Antibody variants against a bacterial DUF2200 domain-containing protein

The target is a bacterial DUF2200 domain-containing protein: MNQDDKMAQLTFATVYPLYVAKLARKNRSQAELDQVIQWLTGYSPAEIAAMKINPELTLESFFDQAPQMNPNRSLITGSICGVKVQKIQDPLVQNVRYLDKLVDNLYKGKSIEKVLFK

The starting antibody Fv, numbered sequentially along each chain, is: VH: QVQLVESGGGVVRPGRSLRLSCAASGFTFTKSYMNWVRQAPGKGLEWVAYINPGGNQKYYRDSVKGRFTISRDDSKNTLYLQMNSLRTEDTAVYYCARAPLGLDDSGLLTDVIDVWGLGTTVTVSS VL: DIVMTQSPLSLSVTPGEPASISCRSSQSVEGRSGILWLDWYLQKPGHSPQLLIYLVSKRFSGVPDRFSGSGSGTEYTLKISRVEAEDVGVYYCMQDYQVPYTFGQGTKLEIK

This is the structural model for those sequences.
């Protein structure tokens, strides 16, 4: 058991409230988080509402079942803990870090339009 | 304020059992990995076990596997360590330590051990 | 098991002078995301351990900026730019990449 195994065992329902709590510290909304998730994955608001309370949905299944991973996700750049997100080779790890980076951009005060490359 | 308070330590003979408790407050216990770490008198730190937030994944150092059981009761915000078949080498201060699953200021999802309890002393001697 | 080896095991420092503690891992502590799972703790005399630095270089909340961490591969360093009397205690590196989590032997820091 290592940290990579731990990440693979995380569920979306476990991780989603963590993003909400982080954003709340900077007065960013759950609605903005949901817009980021919809942009990245193509999930509908109703799908996100169901998935965030599903105790069995792993992050791997969450990303694998995405209707359409946004092809513009390659525009996401920058680093998480010194690691450039665009250089990550493992698809699951990269997708988690893409979501992490988008949320971090909201946290740091970027407008939702800039975060979503509009 | 985050607090972790261990209890249940004592002096016992080899082969006996003890149950340690750790009362947690000031944070969302149900979203934290919880750890036991021990320190023999005059010695360094030694990790013993952890339990995940869901309570269904438990990992132990080899020297305690089969003898110790980590568990949690989320309704009581309490972590437990059941220690069976105690040996003299289990003599130590036992610390409860949290590793909350969260996002740090850099946006990294982490579960680092950040807050430790006060410790409870277990002495196993004949 | 990943063995963590600290040096020196004891350090005596004049107040105001720098201190440096090394930690070497017997194998990689790097996850697939490129994260290095190496942390530093201080145990002051008579107290439980407290987190100083996590993930090589990140200062935990409330830790003075005279503490810094660095490293890569299997070699890591904790530095104190100017030692103060309150810094006395035993310093431990720890890897939390892989079970069993393992600590270094500890480095006892004392004031001359």
């Amino acid at each position: 058991m290592n940290q990579d195994d731990k990440m693979a065992q995380l569920t979306f329902a476990t991780v989603y409230p963590l993003y909400v709590a982080k954003l709340a510290r900077k007065n960013r909304s759950q609605a903005e988080l949901d817009q980021v998730i919809q942009w990245l994955t193509g999930y509908s608001p109703a799908e996100i509402a169901a998935m965030k309370i599903n105790p069995e949905l792993t992050l791997e299944s969450f990303f694998d079942q995405a209707p359409q991973m946004n092809p513009n996700r390659s525009l996401i750049t920058g680093s998480i803990c010194g690691v450039k997100v665009q250089k990550i080779q493992d698809p699951l790890v990269q997708n988690v870090r893409y979501l992490d980076k988008l949320v971090d951009n909201l946290y740091k005060g970027k407008s939702i339009e800039k975060v979503l490359f509009k | 304020q985050v607090q972790l308070v261990e209890s249940g330590g004592g002096v016992v003979r080899p082969g006996r059992s003890l149950r340690l408790s750790c009362a947690a407050s000031g944070f969302t216990f149900t979203k934290s990995y919880m750890n036991w770490v021990r320190q023999a008198p005059g010695k360094g730190l030694e990790w013993v076990a952890y339990i995940n937030p869901g309570g269904n994944q438990k990992y132990y150092r080899d020297s305690v596997k089969g003898r110790f059981t980590i568990s949690r009761d989320d309704s009581k915000n309490t972590l437990y360590l059941q220690m069976n078949s105690l040996r003299t080498e289990d003599t130590a201060v036992y610390y409860c330590a949290r590793a909350p699953l969260g996002l740090d200021d850099s946006g990294l999802l982490t579960d680092v051990i950040d807050v430790w309890g006060l410790g409870t002393t277990v002495t196993v001697s004949s | 098991d990943i063995v963590m080896t600290q040096s020196p095991l004891s350090l005596s420092v004049t107040p105001g002078e720098p201190a440096s503690i090394s930690c070497r891992s017997s194998q990689s502590v790097e996850g697939r995301s490129g994260i290095l799972w190496l942390d530093w703790y201080l145990q002051k005399p008579g107290h439980s351990p407290q987190l100083l630095i996590y993930l090589v270089s990140k200062r935990f909340s409330g830790v003075p900026d005279r503490f810094s961490g660095s490293g890569s591969g299997t070699e890591y360093t904790l530095k104190i730019s100017r030692v103060e009397a309150e810094d006395v205690g035993v310093y431990y590196c720890m890897q939390d990449y892989q079970v069993p989590y393992t600590f270094g032997q500890g480095t006892k820091l004392e004031i001359k």

All structures and binding outcomes here are computed, and none has been measured experimentally.

The first candidate makes the light-chain edit D96→L in the starting design, our initial incumbent. The aspartate has a backbone hydrogen bond with target Q3. Computed binding holds steady. Leucine keeps that bond, suggesting that the acidic side chain contributes little.

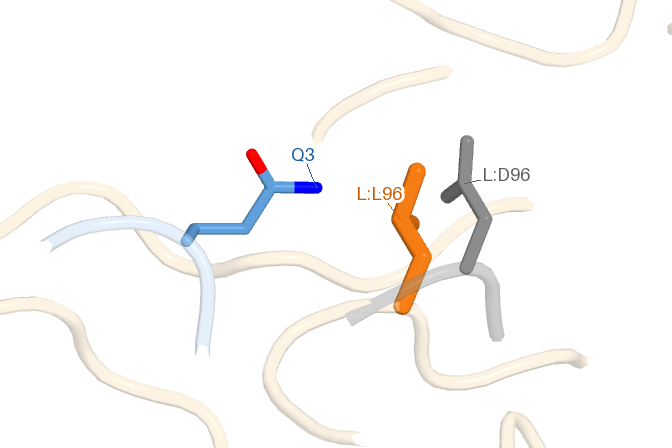
Light-chain D96→L beside target Q3, with the old side chain gray, the new one orange and the target blue. Throughout, dashed lines are the polar contacts of just the one model drawn; the text goes by what most predictions agree on, which may be fewer bonds.

The next candidate combines heavy-chain D105→S with light-chain S33→L and Y97→S. The aspartate and serine only graze the target, whereas the tyrosine hydrogen-bonds to target N2 and D4, rests against N2 and Q3, and pairs backbones with Q3. Predicted affinity decreases sharply, and the incumbent stays. The modelled complex is too uncertain to read new contacts from. Losing the well-connected tyrosine is a plausible cause, though the three edits cannot be separated.

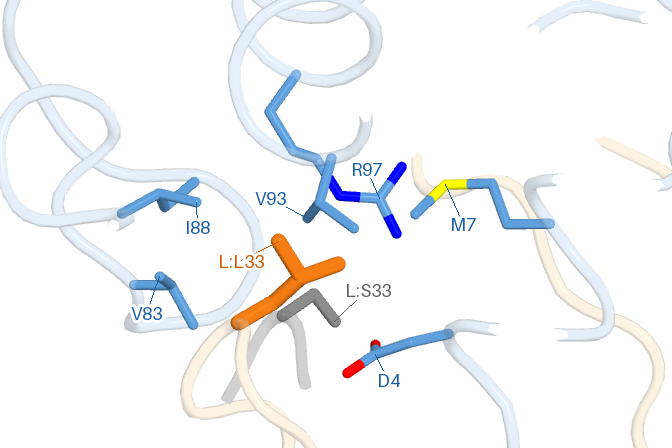
Light-chain S33→L, shown with target D4, M7, V83, I88, V93 and R97.

Heavy-chain L101→M replaces a CDR-H3 leucine lying against target L10 and L18. Predicted binding is about the same, so leucine remains. Methionine touches both residues and also reaches target T14. Either flexible, nonpolar side chain appears adequate for this helical surface.

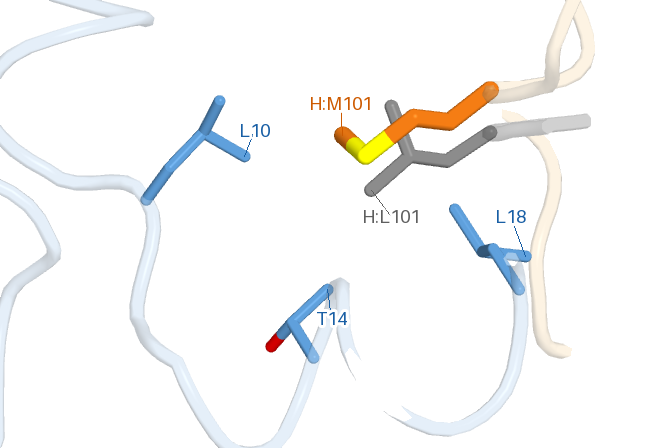
Heavy-chain L101→M with target L10, T14 and L18.

In CDR-L1, light-chain R32→K changes an arginine that forms a salt bridge with target D90 and meets target D4 through packing and a backbone hydrogen bond. This candidate is predicted to bind more tightly and becomes the incumbent. Lysine preserves those interactions and adds close contact with target D90 and V93. Its smaller charged tip probably fits better while still complementing the acid.

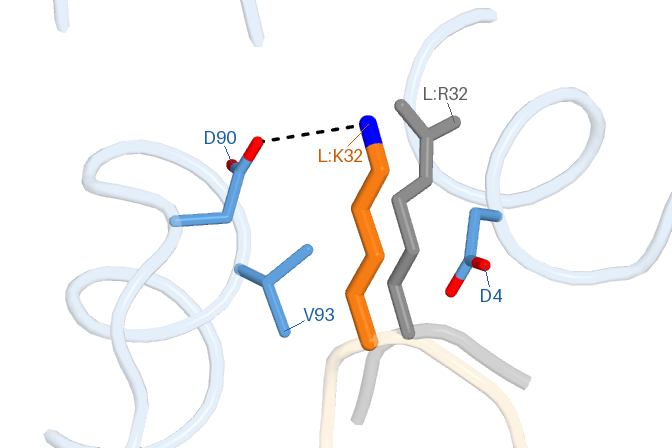
Light-chain R32→K with target D4, D90 and V93.

Heavy-chain Y33→D and L101→F come together with light-chain S33→K. In the incumbent, the tyrosine touches target K6, the leucine target L10 and L18, and the serine target R97. Computed binding goes down steeply, and the edits are dropped. The new aspartate forms a salt bridge with target K6, but phenylalanine loses L18, and the new lysine contacts V93 instead of R97. Light-chain K32 also loses its salt bridge to target D90, and heavy-chain D111 its hydrogen bond to target Q3. A positive charge near target R97 may unsettle CDR-L1, although the heavy-chain edits could matter as much.

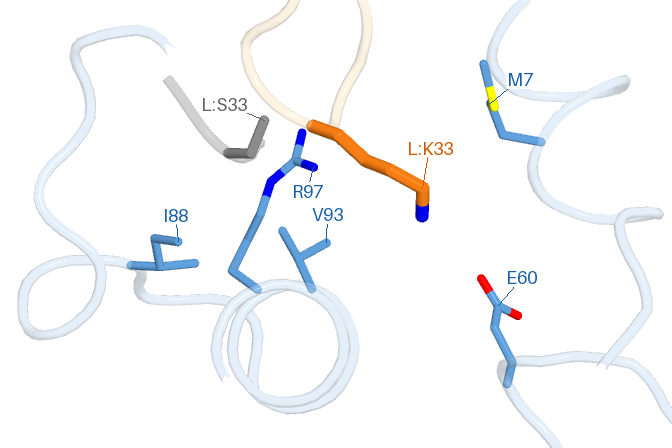
Light-chain S33→K with target M7, E60, I88, V93 and R97.

Another candidate carries heavy-chain L103→I and D104→N plus light-chain S33→D. The leucine sits against target L18, Y19 and K22, the aspartate brushes K22, and the serine contacts target R97. Predicted affinity increases, and all three edits enter the incumbent. Isoleucine keeps the same partners, while asparagine only skims target C81. Light-chain D33 nestles against target I88, V93 and R97, forming a salt bridge with R97. That charge pairing is a likely contributor, despite the nearby negative charge of target D4, but it is not tested alone.

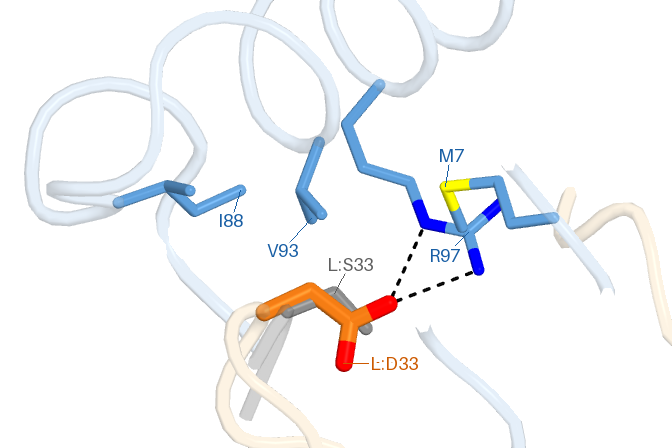
Light-chain S33→D with target M7, I88, V93 and R97.

Next, heavy-chain L109→Q accompanies light-chain G34→L and Y97→L. The original leucine touches target V15, the glycine just reaches target V83, and the tyrosine engages target N2, Q3 and D4. The result is a poorer predicted binder and is set aside. Light-chain L34 gains contact with target V83, K87 and I88, but the glutamine loses target V15, and light-chain L97 retains only the backbone bond to target Q3. The added packing seems unable to make up for a lost hydrophobic contact and the tyrosine's interactions.

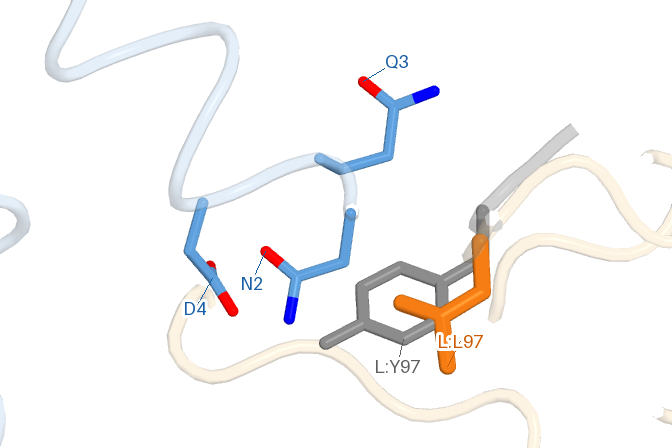
Light-chain Y97→L with target N2, Q3 and D4.

Heavy-chain K31→W and light-chain D33→W and I35→F introduce aromatic rings. The lysine lightly touches target T14 and P17, the aspartate pairs with target R97 beside I88 and V93, and the isoleucine contacts target V83. The candidate is predicted to bind more weakly, leaving the incumbent in place. Heavy-chain W31 covers target P17, L18 and A21, light-chain W33 spreads over a patch including target M7, V93 and R97, and phenylalanine meets target C81. Broader contact need not mean a better interface: the lost salt bridge may outweigh it, as may the shift of heavy-chain L108 away from target I80 and C81.

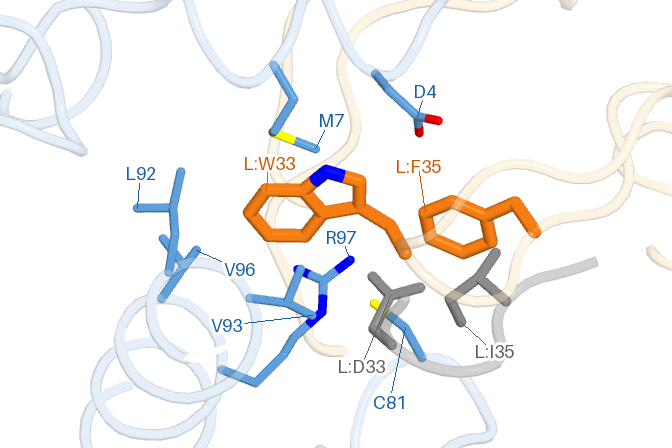
Light-chain D33→W and I35→F with target D4, M7, C81, L92, V93, V96 and R97.

Heavy-chain S106→T adds a methyl group to a residue that touches target C81 and shares a backbone hydrogen bond with it. Computed binding is essentially unchanged, and serine stays. Threonine contacts target I80 instead, while heavy-chain L108 moves from target I80 and C81 toward L10 and V15. The loop appears to trade one set of contacts for a comparable one.

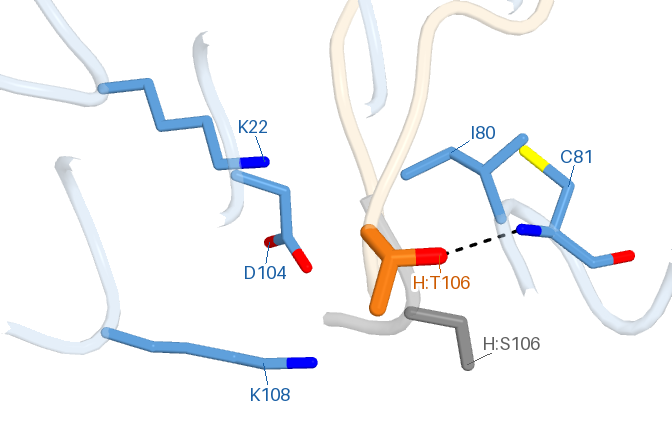
Heavy-chain S106→T with target K22, I80, C81, D104 and K108.

The following candidate joins heavy-chain G102→Y and L108→E to light-chain W37→Y. The glycine grazes target L18, the leucine lies against target I80, C81 and R97, and the tryptophan meets target Q3. Predicted affinity decreases, so none is kept. Both tyrosines retain their predecessors' contacts. Glutamate touches target C81 and hydrogen-bonds to its backbone, but loses I80 and R97. Placing a charge on this largely nonpolar patch may be costly, though the other edits could share responsibility.

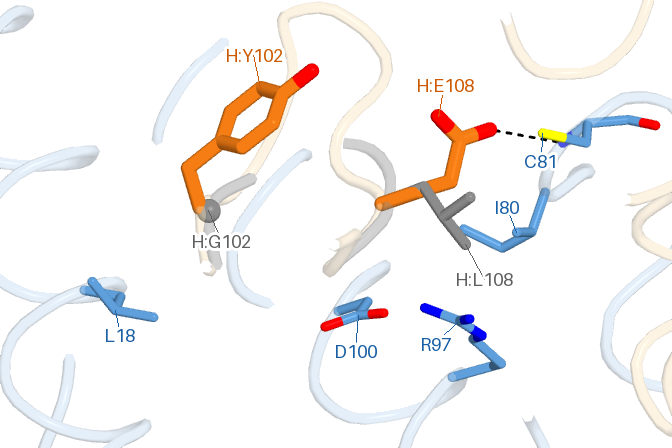
Heavy-chain L108→E and G102→Y with target L18, I80, C81, R97 and D100.

In CDR-H2, heavy-chain Y59→H alters the ring resting on target M1. Predicted affinity stays level, and the incumbent stands. Histidine also touches M1, so a smaller ring seems sufficient.

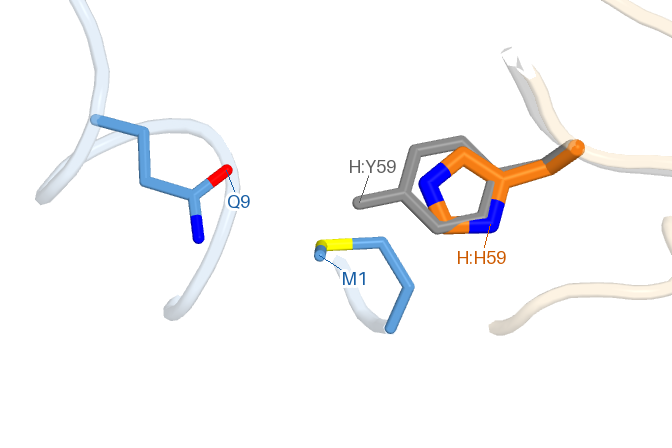
Heavy-chain Y59→H with target M1 and Q9.

Heavy-chain G102→F puts a ring on the glycine at the fringe of target L18. Computed binding goes up, making this the incumbent. Phenylalanine still scarcely reaches L18, so its own contacts do not explain the gain. Elsewhere, heavy-chain Y33 picks up target L10 and light-chain Q98 regains target N2. Replacing a flexible glycine may influence the loop's shape and how the antibody sits. The earlier tyrosine here came with other edits that could have masked a similar effect.

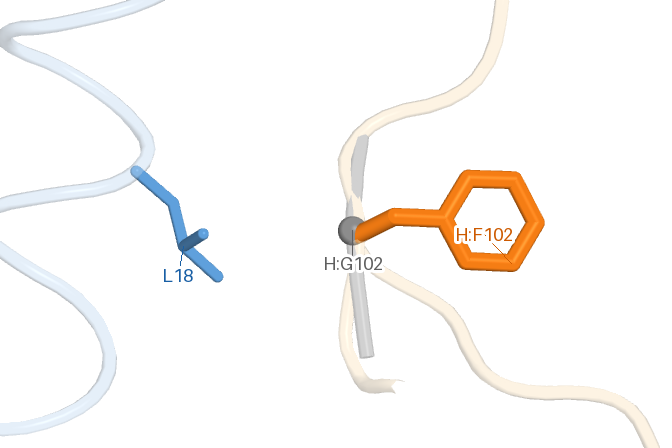
Heavy-chain G102→F with target L18.

Heavy-chain Y59→N removes the ring that contacts target M1 altogether. The candidate is predicted to bind about as tightly as the incumbent, which is retained. Asparagine still touches M1, suggesting that this position does not need an aromatic residue. Heavy-chain S106 loses its backbone bond to target C81 at no evident cost.

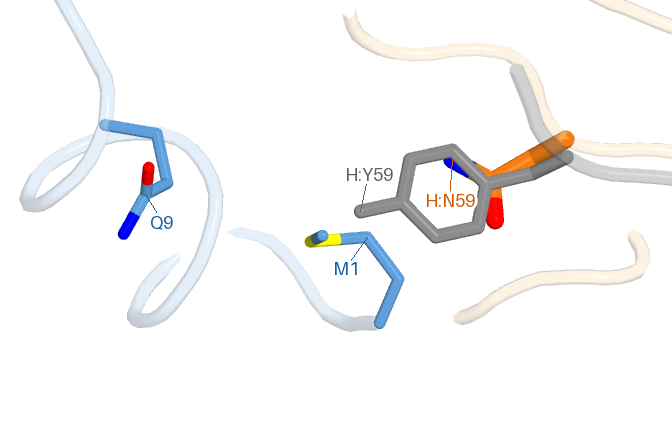
Heavy-chain Y59→N with target M1 and Q9.

Heavy-chain I103→L restores the starting residue where isoleucine meets target L18, Y19 and K22. There is no appreciable change in computed binding, and isoleucine stays. Leucine contacts the same residues, although the bond between heavy-chain S106 and target C81 again disappears. The two isomers look interchangeable, which points to light-chain S33→D or heavy-chain D104→N as the source of the earlier joint gain.

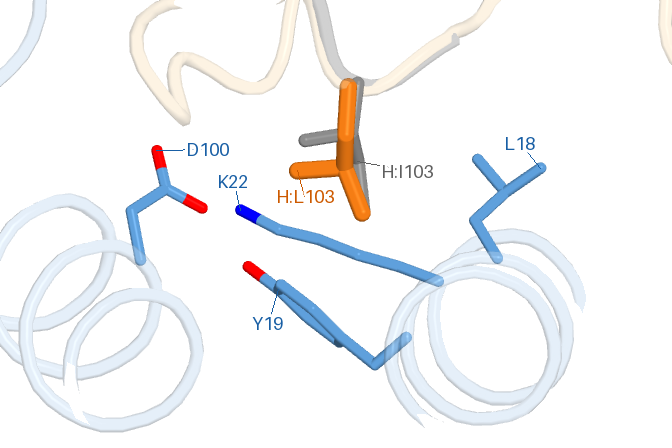
Heavy-chain I103→L with target L18, Y19, K22 and D100.

The best design overall is a far better predicted binder than the start. It carries heavy-chain G102→F, L103→I and D104→N with light-chain R32→K and S33→D: VH: QVQLVESGGGVVRPGRSLRLSCAASGFTFTKSYMNWVRQAPGKGLEWVAYINPGGNQKYYRDSVKGRFTISRDDSKNTLYLQMNSLRTEDTAVYYCARAPLFINDSGLLTDVIDVWGLGTTVTVSS VL: DIVMTQSPLSLSVTPGEPASISCRSSQSVEGKDGILWLDWYLQKPGHSPQLLIYLVSKRFSGVPDRFSGSGSGTEYTLKISRVEAEDVGVYYCMQDYQVPYTFGQGTKLEIK

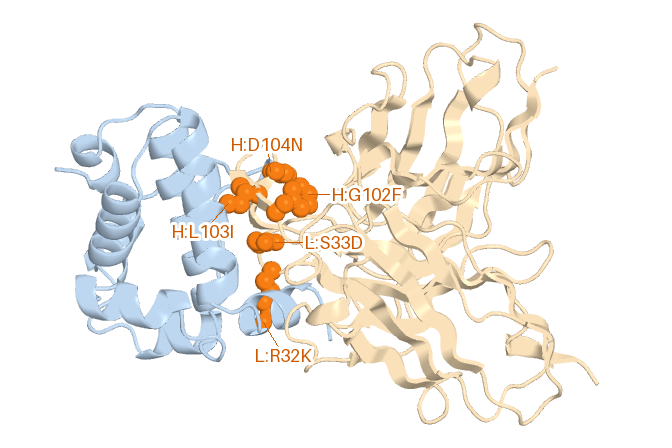
The whole final complex, with the target pale blue, the antibody pale orange and side chains that differ from the start as orange spheres.

Against this target, the predictions favor complementary charges in CDR-L1: lysine at light-chain 32 facing target D90 and, less certainly, aspartate at light-chain 33 facing target R97. They also favor keeping light-chain Y97 against target N2, Q3 and D4. Nearby, heavy-chain Y33, Y50 and D111 and light-chain Y101 surround target K6 with packing, a salt bridge and a hydrogen bond.

In the heavy chain, the predictions favor nonpolar CDR-H3 side chains: leucine or methionine at 101 and leucine or isoleucine at 103 around target L18, phenylalanine at 102, and leucines at 108 and 109 against target I80, C81 and V15. Heavy-chain 59 and 106 and light-chain 96 tolerate the replacements tried. The changes to avoid are known only from combined edits, so they warrant caution in interpretation: a bulky or positive residue at light-chain 33, loss of light-chain Y97, an aromatic ring at heavy-chain 101, and polar or charged replacements at heavy-chain 108 and 109.